# Stepwise mutation of a nanobody against a YchJ-like protein

The target was a YchJ-like middle NTF2-like domain-containing protein from Corynebacterium.

Target sequence: MMCPCGSGTPYEQCCGVYHRGAPAPTPEALMRSRYTAFVRGDAAYLHRTHAPETRPARYELDPNIQYFALKVHSAVGNTVEFSAHYLVKNQPTAAIPGGILAGLGEGIPGVQRELSRFRKEGNQWLYVAGTMKADAKTGGSP

Starting nanobody (VHH), numbered sequentially: QVQLQESGGGLVQAGGSLRLSCAASGNSYAINNLGWYRQAPGKEREFVAAIRGPAILDYADSVKGRFTISRDNAKNTVYLQMNSLKPEDTAVYYCASLDYRYWGQGTQVTVSS

Computed backbone of the complex, before any changes:
Amino acid sequence: MMCPCGSGTPYEQCCGVYHRGAPAPTPEALMRSRYTAFVRGDAAYLHRTHAPETRPARYELDPNIQYFALKVHSAVGNTVEFSAHYLVKNQPTAAIPGGILAGLGEGIPGVQRELSRFRKEGNQWLYVAGTMKADAKTGGSP
Amino acid sequence: QVQLQESGGGLVQAGGSLRLSCAASGNSYAINNLGWYRQAPGKEREFVAAIRGPAILDYADSVKGRFTISRDNAKNTVYLQMNSLKPEDTAVYYCASLDYRYWGQGTQVTVSS
């Protein structure tokens, strides 16, 4: 089964390696593995790979959010910028005819664009925090 | 510009429930990065609950298990369901963006014993 992170590699040979315990070797590898953990609902992995100084006390994931695509824009030094595309399920979908997932029961699409920062602790990278990147929608009407 | 308007506050007996609403206007993605904060008389404003990005729900320890944050994207609205209310939950409740740039005017919640 192909990895949800979009690497083109099977999950077991991609993010699954890190989910089973291997340390991610780069910030991008960690970010992709955390994205895949969101897809799979693996809150424990998200918690243990989030730096303690910035993480929520509990990782409670909203089951109505379904991620379906990841685009990595850059990975430089200790940062990764990406866009994660998602649907909000359990919402009226009448206003989205012919959407990307039209055949799958529909939801309202959104995009999370983020510049994420990471730090290395021993042999393991940790997610620290992210800045939401505004796109054309930030300063105007929808 | 994002505008935020809270509603749903009122007087309720201890043990009761209220649902607060925060209607957002100005853009359709603001509701995926909103939080609830509260301020009791003579105290600093404190965090209650948040939607952080689309997928993470975050709660203050004092409300965990009693309060639930949710959203309705079609109405561009975030909700705070407050159950098992206590007198110490009495406060003005504010909806705000997580970067604190946009704030509602607040809605009063009063919990009587």
């Amino acid at each position: 089964m192909m990895c949800p992170c979009g690497s083109g590699t099977p999950y077991e040979q991609c993010c699954g390696v890190y989910h089973r315990g291997a340390p991610a070797p780069t910030p991008e590898a960690l970010m992709r593995s955390r994205y895949t953990a969101f897809v799979r609902g693996d809150a424990a992995y998200l918690h243990r790979t989030h730096a303690p100084e910035t993480r929520p006390a509990r990782y409670e994931l909203d089951p109505n959010i379904q991620y379906f695509a990841l685009k990595v824009h850059s990975a430089v030094g200790n940062t990764v910028e990406f866009s994660a595309h998602y649907l909000v399920k359990n919402q009226p979908t009448a206003a989205i005819p012919g959407g990307i997932l039209a055949g799958l029961g529909e939801g309202i699409p959104g995009v999370q664009r983020e510049l994420s920062r990471f730090r290395k602790e021993g042999n393991q990278w940790l997610y620290v925090a992210g800045t939401m990147k505004a796109d054309a929608k930030t300063g105007g009407s929808p | 510009q994002v505008q935020l308007q809270e509603s749903g506050g009122g007087l309720v007996q201890a043990g009761g429930s209220l649902r607060l609403s925060c209607a957002a206007s100005g853009n359709s993605y603001a509701i995926n990065n909103l939080g609830w904060y509260r301020q009791a008389p003579g105290k600093e404003r404190e965090f209650v609950a948040a939607i952080r990005g689309p997928a993470i729900l975050d709660y203050a320890d004092s409300v965990k298990g009693r309060f639930t944050i949710s959203r309705d994207n079609a109405k561009n609205t975030v909700y705070l369901q407050m159950n098992s209310l206590k007198p110490e939950d009495t406060a003005v409740y504010y909806c705000a963006s997580l970067d604190y740039r946009y704030w509602g005017q607040g809605t009063q919640v009063t919990v009587s014993s």

All structures and binding outcomes were predicted computationally; none was measured in an assay.

## The CDR2 contact patch and CDR1

Step 1 combined Pro54Leu and Ile56Val in the binder's CDR2. Pro54 had rested against target Ile65, Tyr67, Tyr86 and Gln112, and Ile56 against target Phe38 and Tyr59. In predicted binding, a large advantage went to the reference (the best design so far, here the starting one). The variant could not be placed reliably, and neither mutation could be blamed individually.

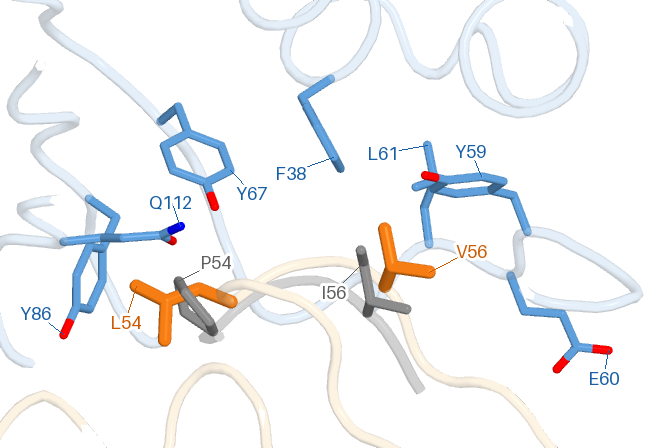
Pro54Leu and Ile56Val near target Phe38, Tyr59, Tyr67 and Tyr86, with old side chains gray, new ones orange and target residues blue. Only one of the repeated predictions is pictured each time, with dashes for its possible hydrogen bonds; the description keeps to bonds found in a majority of the models.

Step 2 made Tyr29Asp in CDR1, where the tyrosine had no consistent target partner. Predicted affinity held steady, and the reference was retained. The aspartate found no lasting partner either, which probably explained the indifference.

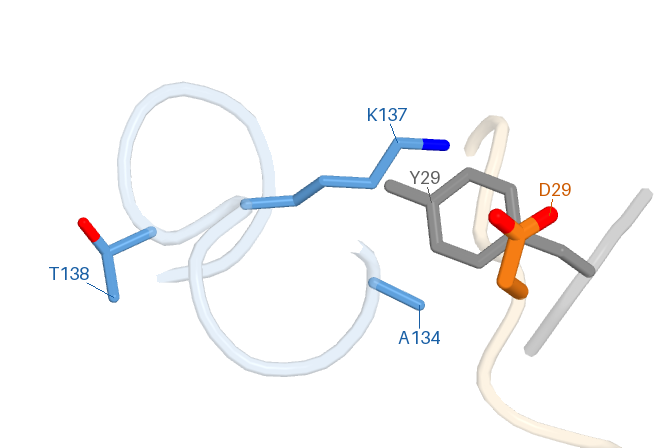
Tyr29Asp with target Ala134, Lys137 and Thr138.

Step 3 paired Leu34Ile in CDR1 with Asp58Asn in CDR2. Leu34 had no stable target contact, and Asp58 only grazed target Pro56. The modelled complex seemed far more loosely bound, and both mutations were dropped. No dependable pose emerged to distinguish altered packing within the nanobody from the loss of a charge.

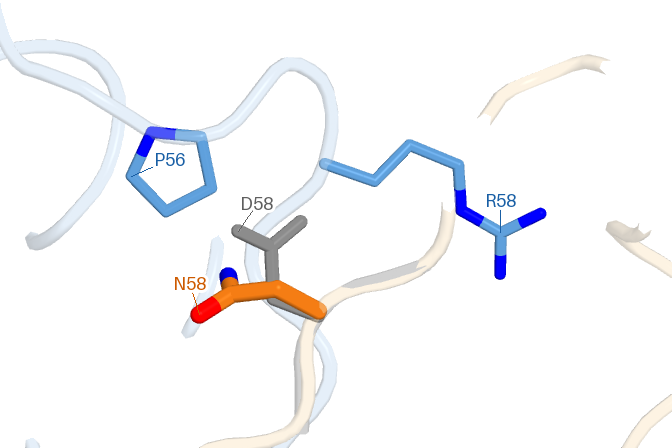
Asp58Asn, overlaid on the reference pose, with target Pro56 and Arg58.

Step 4 introduced Ala55Val. Binder Ala55 had nestled against target Phe38, Ile65 and Tyr67, with a main-chain hydrogen bond to the backbone of target Asp62. The mutation greatly impaired predicted binding and was discarded. Although the variant's placement was uncertain, the likely cause was a branched side chain crowding a space suited to a methyl group.

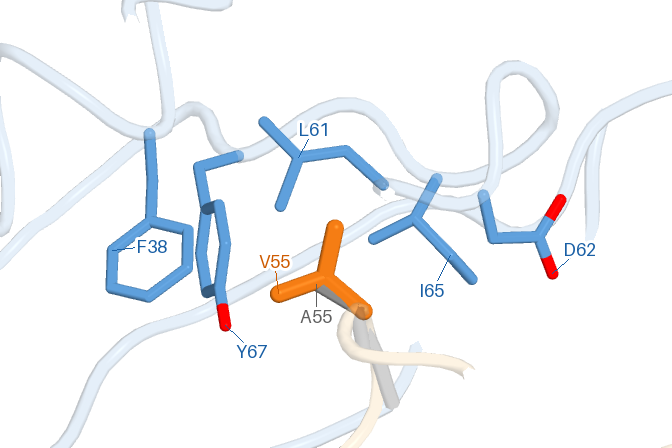
Ala55Val with target Phe38, Asp62, Ile65 and Tyr67.

Step 5 tested Asn27Leu in CDR1, where the asparagine had lain against target Pro142. The comparison with the reference was a tie in predicted binding, and the mutation was not kept. Leucine made no persistent contact, suggesting that touching the end of the target chain contributed little.

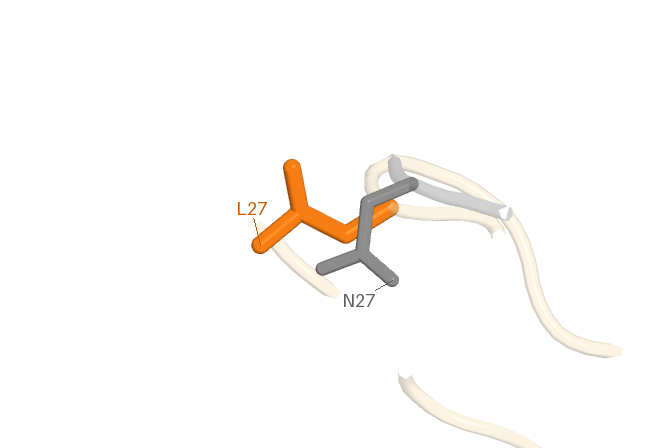
Asn27Leu, with the reference binder overlaid on the new pose and no target residue close enough to draw.

Step 6 combined Asn27Leu with Leu57Phe. Binder Asn27 had touched target Pro142, while Leu57 leaned on target Asp62 and shared a backbone hydrogen bond with target Glu60. Predicted affinity fell, and the reference stood. No trustworthy pose was obtained, but because Asn27Leu alone had been neutral, the bulkier phenylalanine was the probable cause.

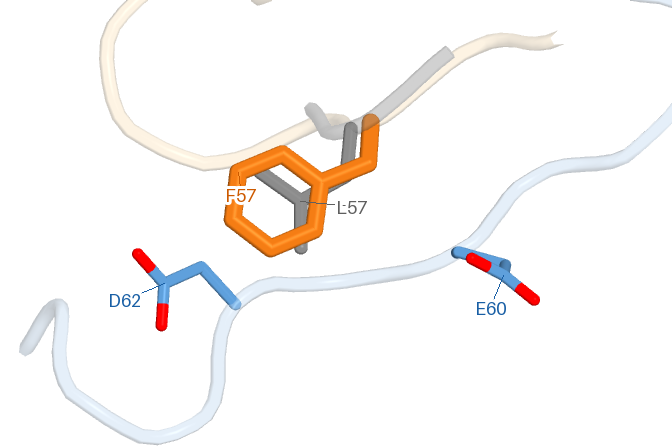
Leu57Phe with target Glu60 and Asp62.

Step 7 joined Leu57Phe to Gly26Leu. Binder Gly26 had only brushed target Pro142, and Leu57 had engaged target Glu60 and Asp62. The computed complex seemed much more loosely bound, so the pair was rejected. Its geometry remained unresolved; phenylalanine was again suspect, and losing a flexible glycine may have added to the cost.

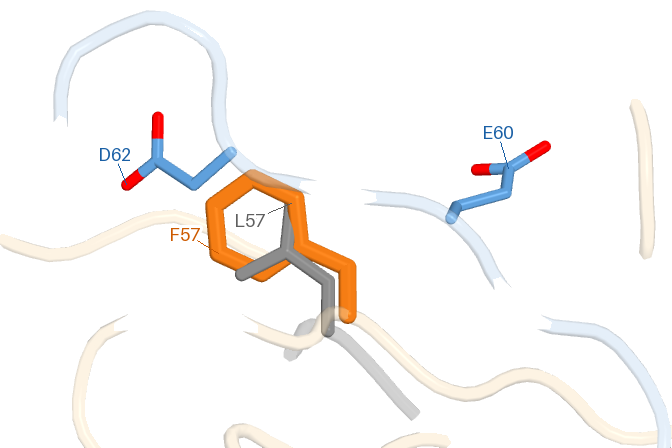
The Leu57Phe mutation of step 7 beside target Glu60 and Asp62.

Step 8 introduced Tyr29Asn and Ile56Leu. Binder Tyr29 had lacked a regular partner, whereas Ile56 had met target Phe38 and Tyr59. Together the mutations improved predicted binding, and the variant became the reference. Asn29 hydrogen-bonded to the backbone of target Arg113 and Lys133 and rested on target Met132, while Leu56 lay against target Pro56 and Tyr59. Binder Asn32 also gained packing against target Tyr86 and Met132 and a hydrogen bond to the backbone of target Val111. An amide can donate hydrogen bonds, unlike the aspartate tried earlier, and may have anchored CDR1, although this step did not separate the two mutations.

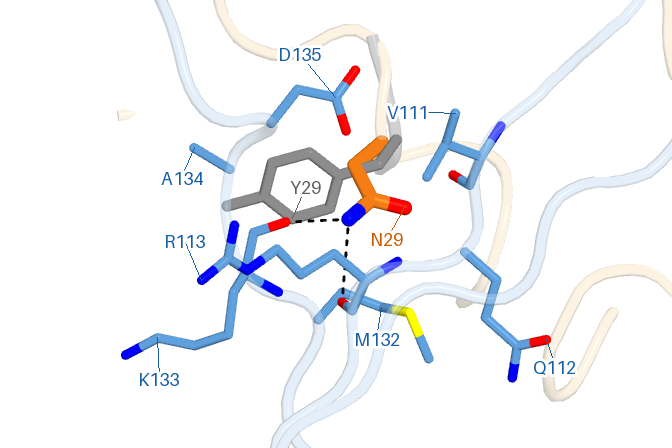
Tyr29Asn with target Arg113, Met132 and Lys133, the earlier binder overlaid on the new pose.

## Loop contacts with target Glu60, Ala134 and Tyr86

Step 9 paired Leu57Gln with Asp58Glu. Binder Leu57 had contacted target Glu60 and Asp62, and Asp58 had sat against target Pro56. Predicted binding strongly favored the reference, which was retained. The variant had no reliable binding mode; lost hydrophobic packing or the longer acidic side chain could have been responsible.

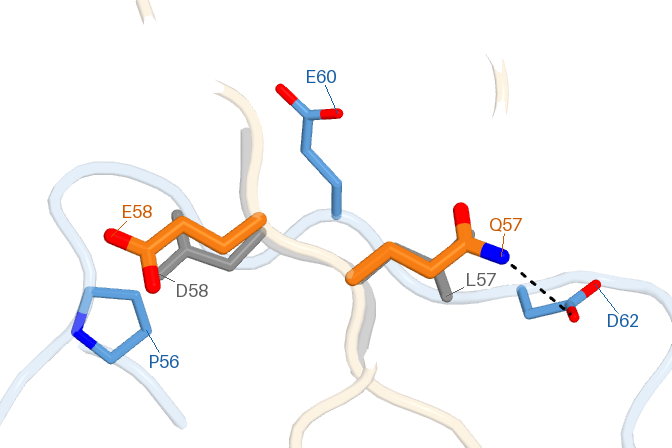
Leu57Gln and Asp58Glu with target Pro56, Glu60 and Asp62.

Step 10 made Asn27Phe at a binder residue that now touched target Ala134. Computed affinity fell, and the mutation was set aside. Phenylalanine still reached Ala134, but binder Asn29 lost its hydrogen bonds to target Arg113 and Lys133, and binder Asn32 its packing against target Tyr86. The large ring probably shifted the neighboring loop.

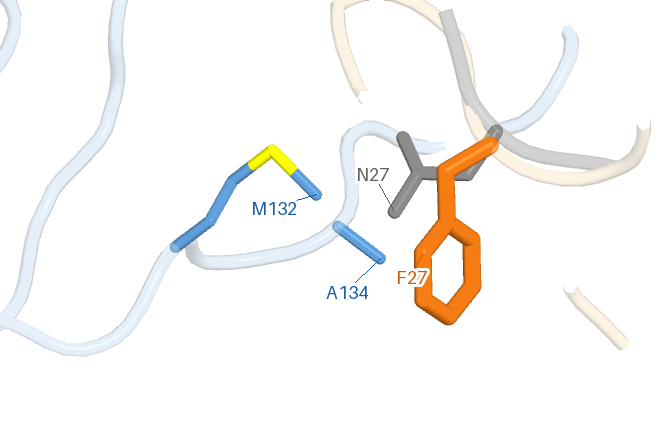
Asn27Phe with target Met132 and Ala134.

Step 11 combined Asn32Asp and Pro54Leu. Binder Asn32 had hydrogen-bonded to target Tyr86 and the Val111 backbone and touched Met132; binder Pro54 had lain against target Tyr67, Tyr86 and Gln112. The modelled complex seemed far more loosely bound, and neither mutation was kept. No credible pose resulted. Losing an amide donor and crowding position 54 were both plausible causes, the latter also consistent with step 1.

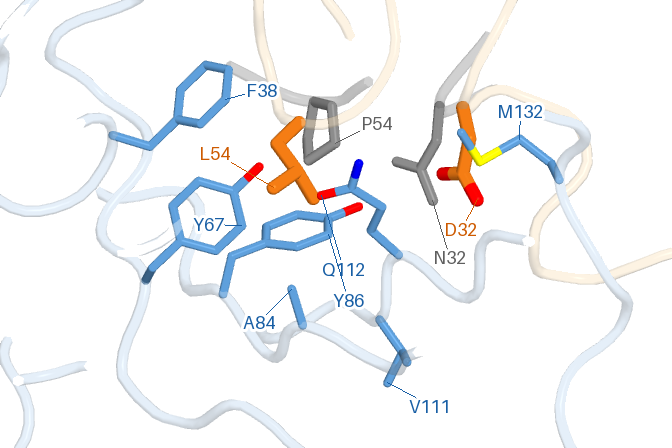
Asn32Asp and Pro54Leu, overlaid on the reference pose, with target Tyr67, Tyr86, Val111, Gln112 and Met132.

## CDR3

Step 12 introduced Leu98Gly where the binder's leucine had made no sustained target contact. The mutation improved predicted binding and was carried forward. Glycine made no such contact either, so the interface contacts did not explain the gain.

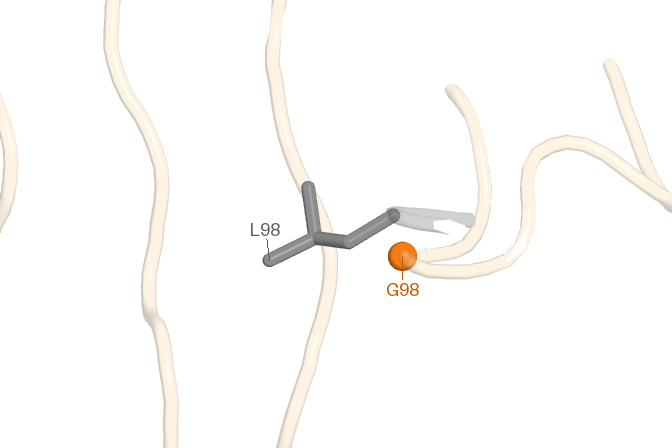
Leu98Gly, with no target residue close enough to draw.

## CDR2 along the target backbone and aromatic patch

Step 13 tested Leu57Val. Binder Leu57 had packed against target Glu60 and Asp62 and paired its backbone with that of Glu60. The reference held a large advantage in predicted binding and stayed in place. Valine only skimmed target Arg58 and Glu60, without the backbone hydrogen bond, and binder Arg71 lost its packing against target Ile65 and Val88. The shorter, beta-branched side chain apparently failed to seat this segment.

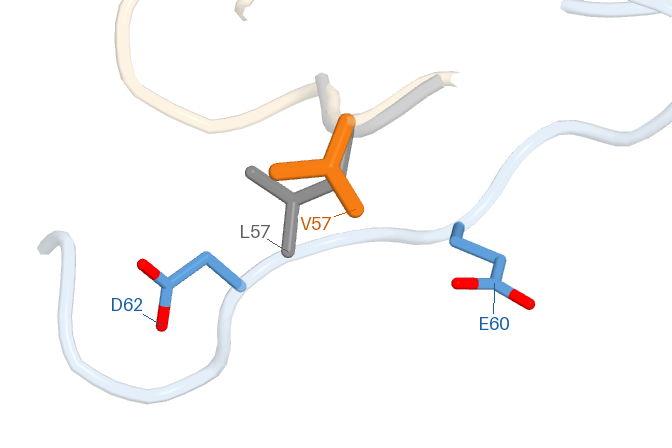
Leu57Val with target Glu60 and Asp62.

Step 14 made Pro54Met, replacing the proline that touched target Tyr67, Tyr86 and Gln112. Predicted affinity fell, and the mutation was not adopted. Methionine reached target Tyr35, Phe38, Tyr67, Phe82, Ala84 and Gln112, and its backbone hydrogen-bonded to Tyr67 and Gln112. Binder Ala55 gained a backbone hydrogen bond to target Tyr67, but position 54 no longer packed against target Tyr86, nor binder Leu57 against target Glu60. Accommodating the long side chain may have cost more than the added contacts returned.

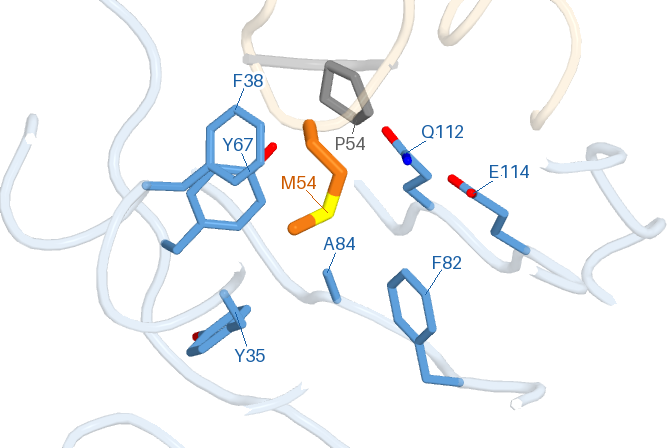
Pro54Met with target Tyr35, Phe38, Tyr67, Phe82 and Gln112, the reference binder overlaid on the new pose.

Step 15 introduced Pro54Ala at the same site, against target Tyr67, Tyr86 and Gln112. The modelled complex seemed more tightly bound, and the variant became the reference. Alanine kept contact with both tyrosines and hydrogen-bonded through its backbone to Gln112, while binder Asn29 gained packing against target Arg113. Replacing proline frees a backbone NH, and alanine probably offered that benefit without the bulk of methionine or leucine.

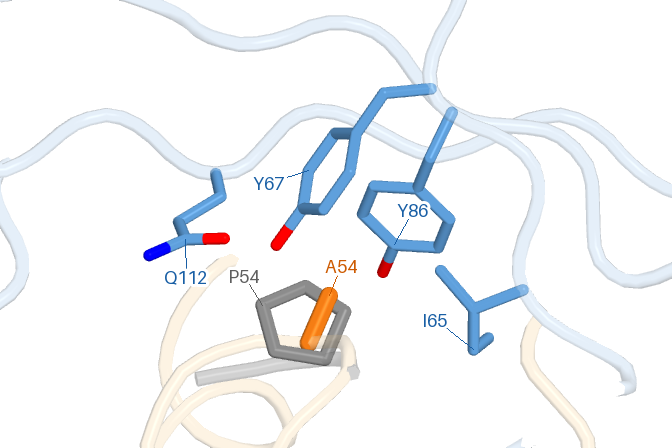
Pro54Ala with target Ile65, Tyr67, Tyr86 and Gln112.

Step 16 paired Ala55Gly with Asp58Tyr. Binder Ala55 had contacted target Phe38, Asp62, Ile65 and Tyr67, and Asp58 had rested on target Pro56. The pair severely impaired predicted binding and was discarded. Without a dependable pose or either single mutant, removal of a well-fitted methyl group could not be distinguished from addition of a bulky ring.

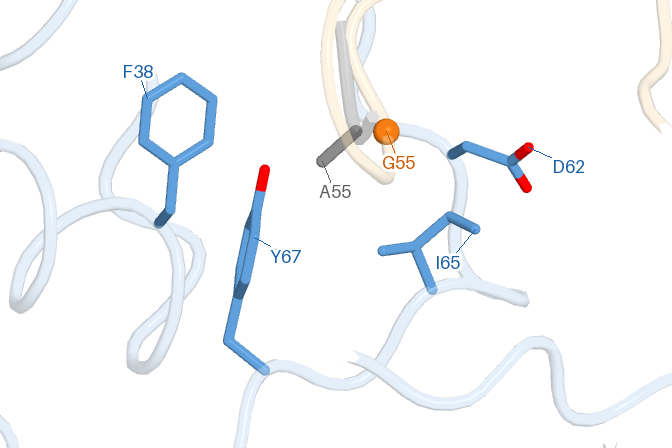
Ala55Gly, overlaid on the reference pose, with target Phe38, Asp62, Ile65 and Tyr67.

Step 17 made Leu56Ile, restoring the binder's original residue where leucine had touched target Pro56 and Tyr59. The advantage in predicted binding went to the reference, so leucine stayed. Isoleucine kept target Tyr59 but exchanged Pro56 for Phe38. Leucine's shape thus appeared to suit the site better and had probably contributed to the gain in step 8.

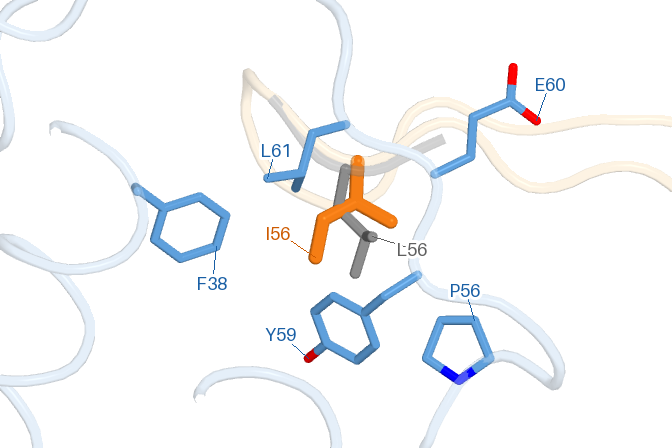
Leu56Ile with target Phe38, Pro56 and Tyr59.

## The whole interface

The best design came from step 15 and carried Tyr29Asn, Pro54Ala, Ile56Leu and Leu98Gly. It was predicted to bind far better than the starting nanobody, with a confidently modelled interface.

Final sequence: QVQLQESGGGLVQAGGSLRLSCAASGNSNAINNLGWYRQAPGKEREFVAAIRGAALLDYADSVKGRFTISRDNAKNTVYLQMNSLKPEDTAVYYCASGDYRYWGQGTQVTVSS

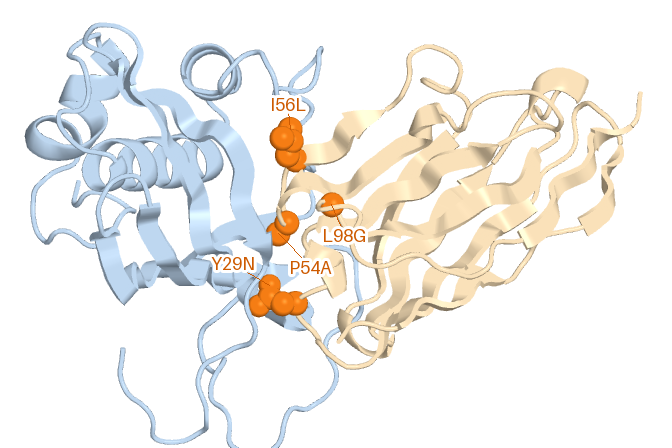
The final complex, with the target pale blue, the binder pale orange and side chains that differ from the start as orange spheres.

The predictions favored a closely fitted CDR2: alanine at binder position 54 against target Tyr67 and Tyr86, alanine at 55 against target Phe38, Ile65 and Tyr67, and leucines at 56 and 57, with the backbones of 55 and 57 bonded to target Asp62 and Glu60. In CDR1, the amides of Asn29 and Asn32 engaged the target backbone, although neither contribution was isolated. Glycine was favored over leucine at 98 for reasons the contacts did not reveal. In the unmutated framework, binder Asp61 and Lys64 formed salt bridges with target Arg58 and Glu60, respectively, while binder Arg71 and Asp72 hydrogen-bonded to target Gln91, and binder Asn73 to target Tyr86.

The predictions disfavored methionine at binder position 54, beta-branched residues at 55, 56 and 57, and phenylalanine at 27 and probably 57. Pro54Leu, Ala55Gly, Leu57Gln and changes at 26, 32, 34 and 58 fared poorly but were tested only in pairs. Overall, the modelled target rewarded small side chains at its aromatic patch, leucines beside it and amides along its exposed backbone.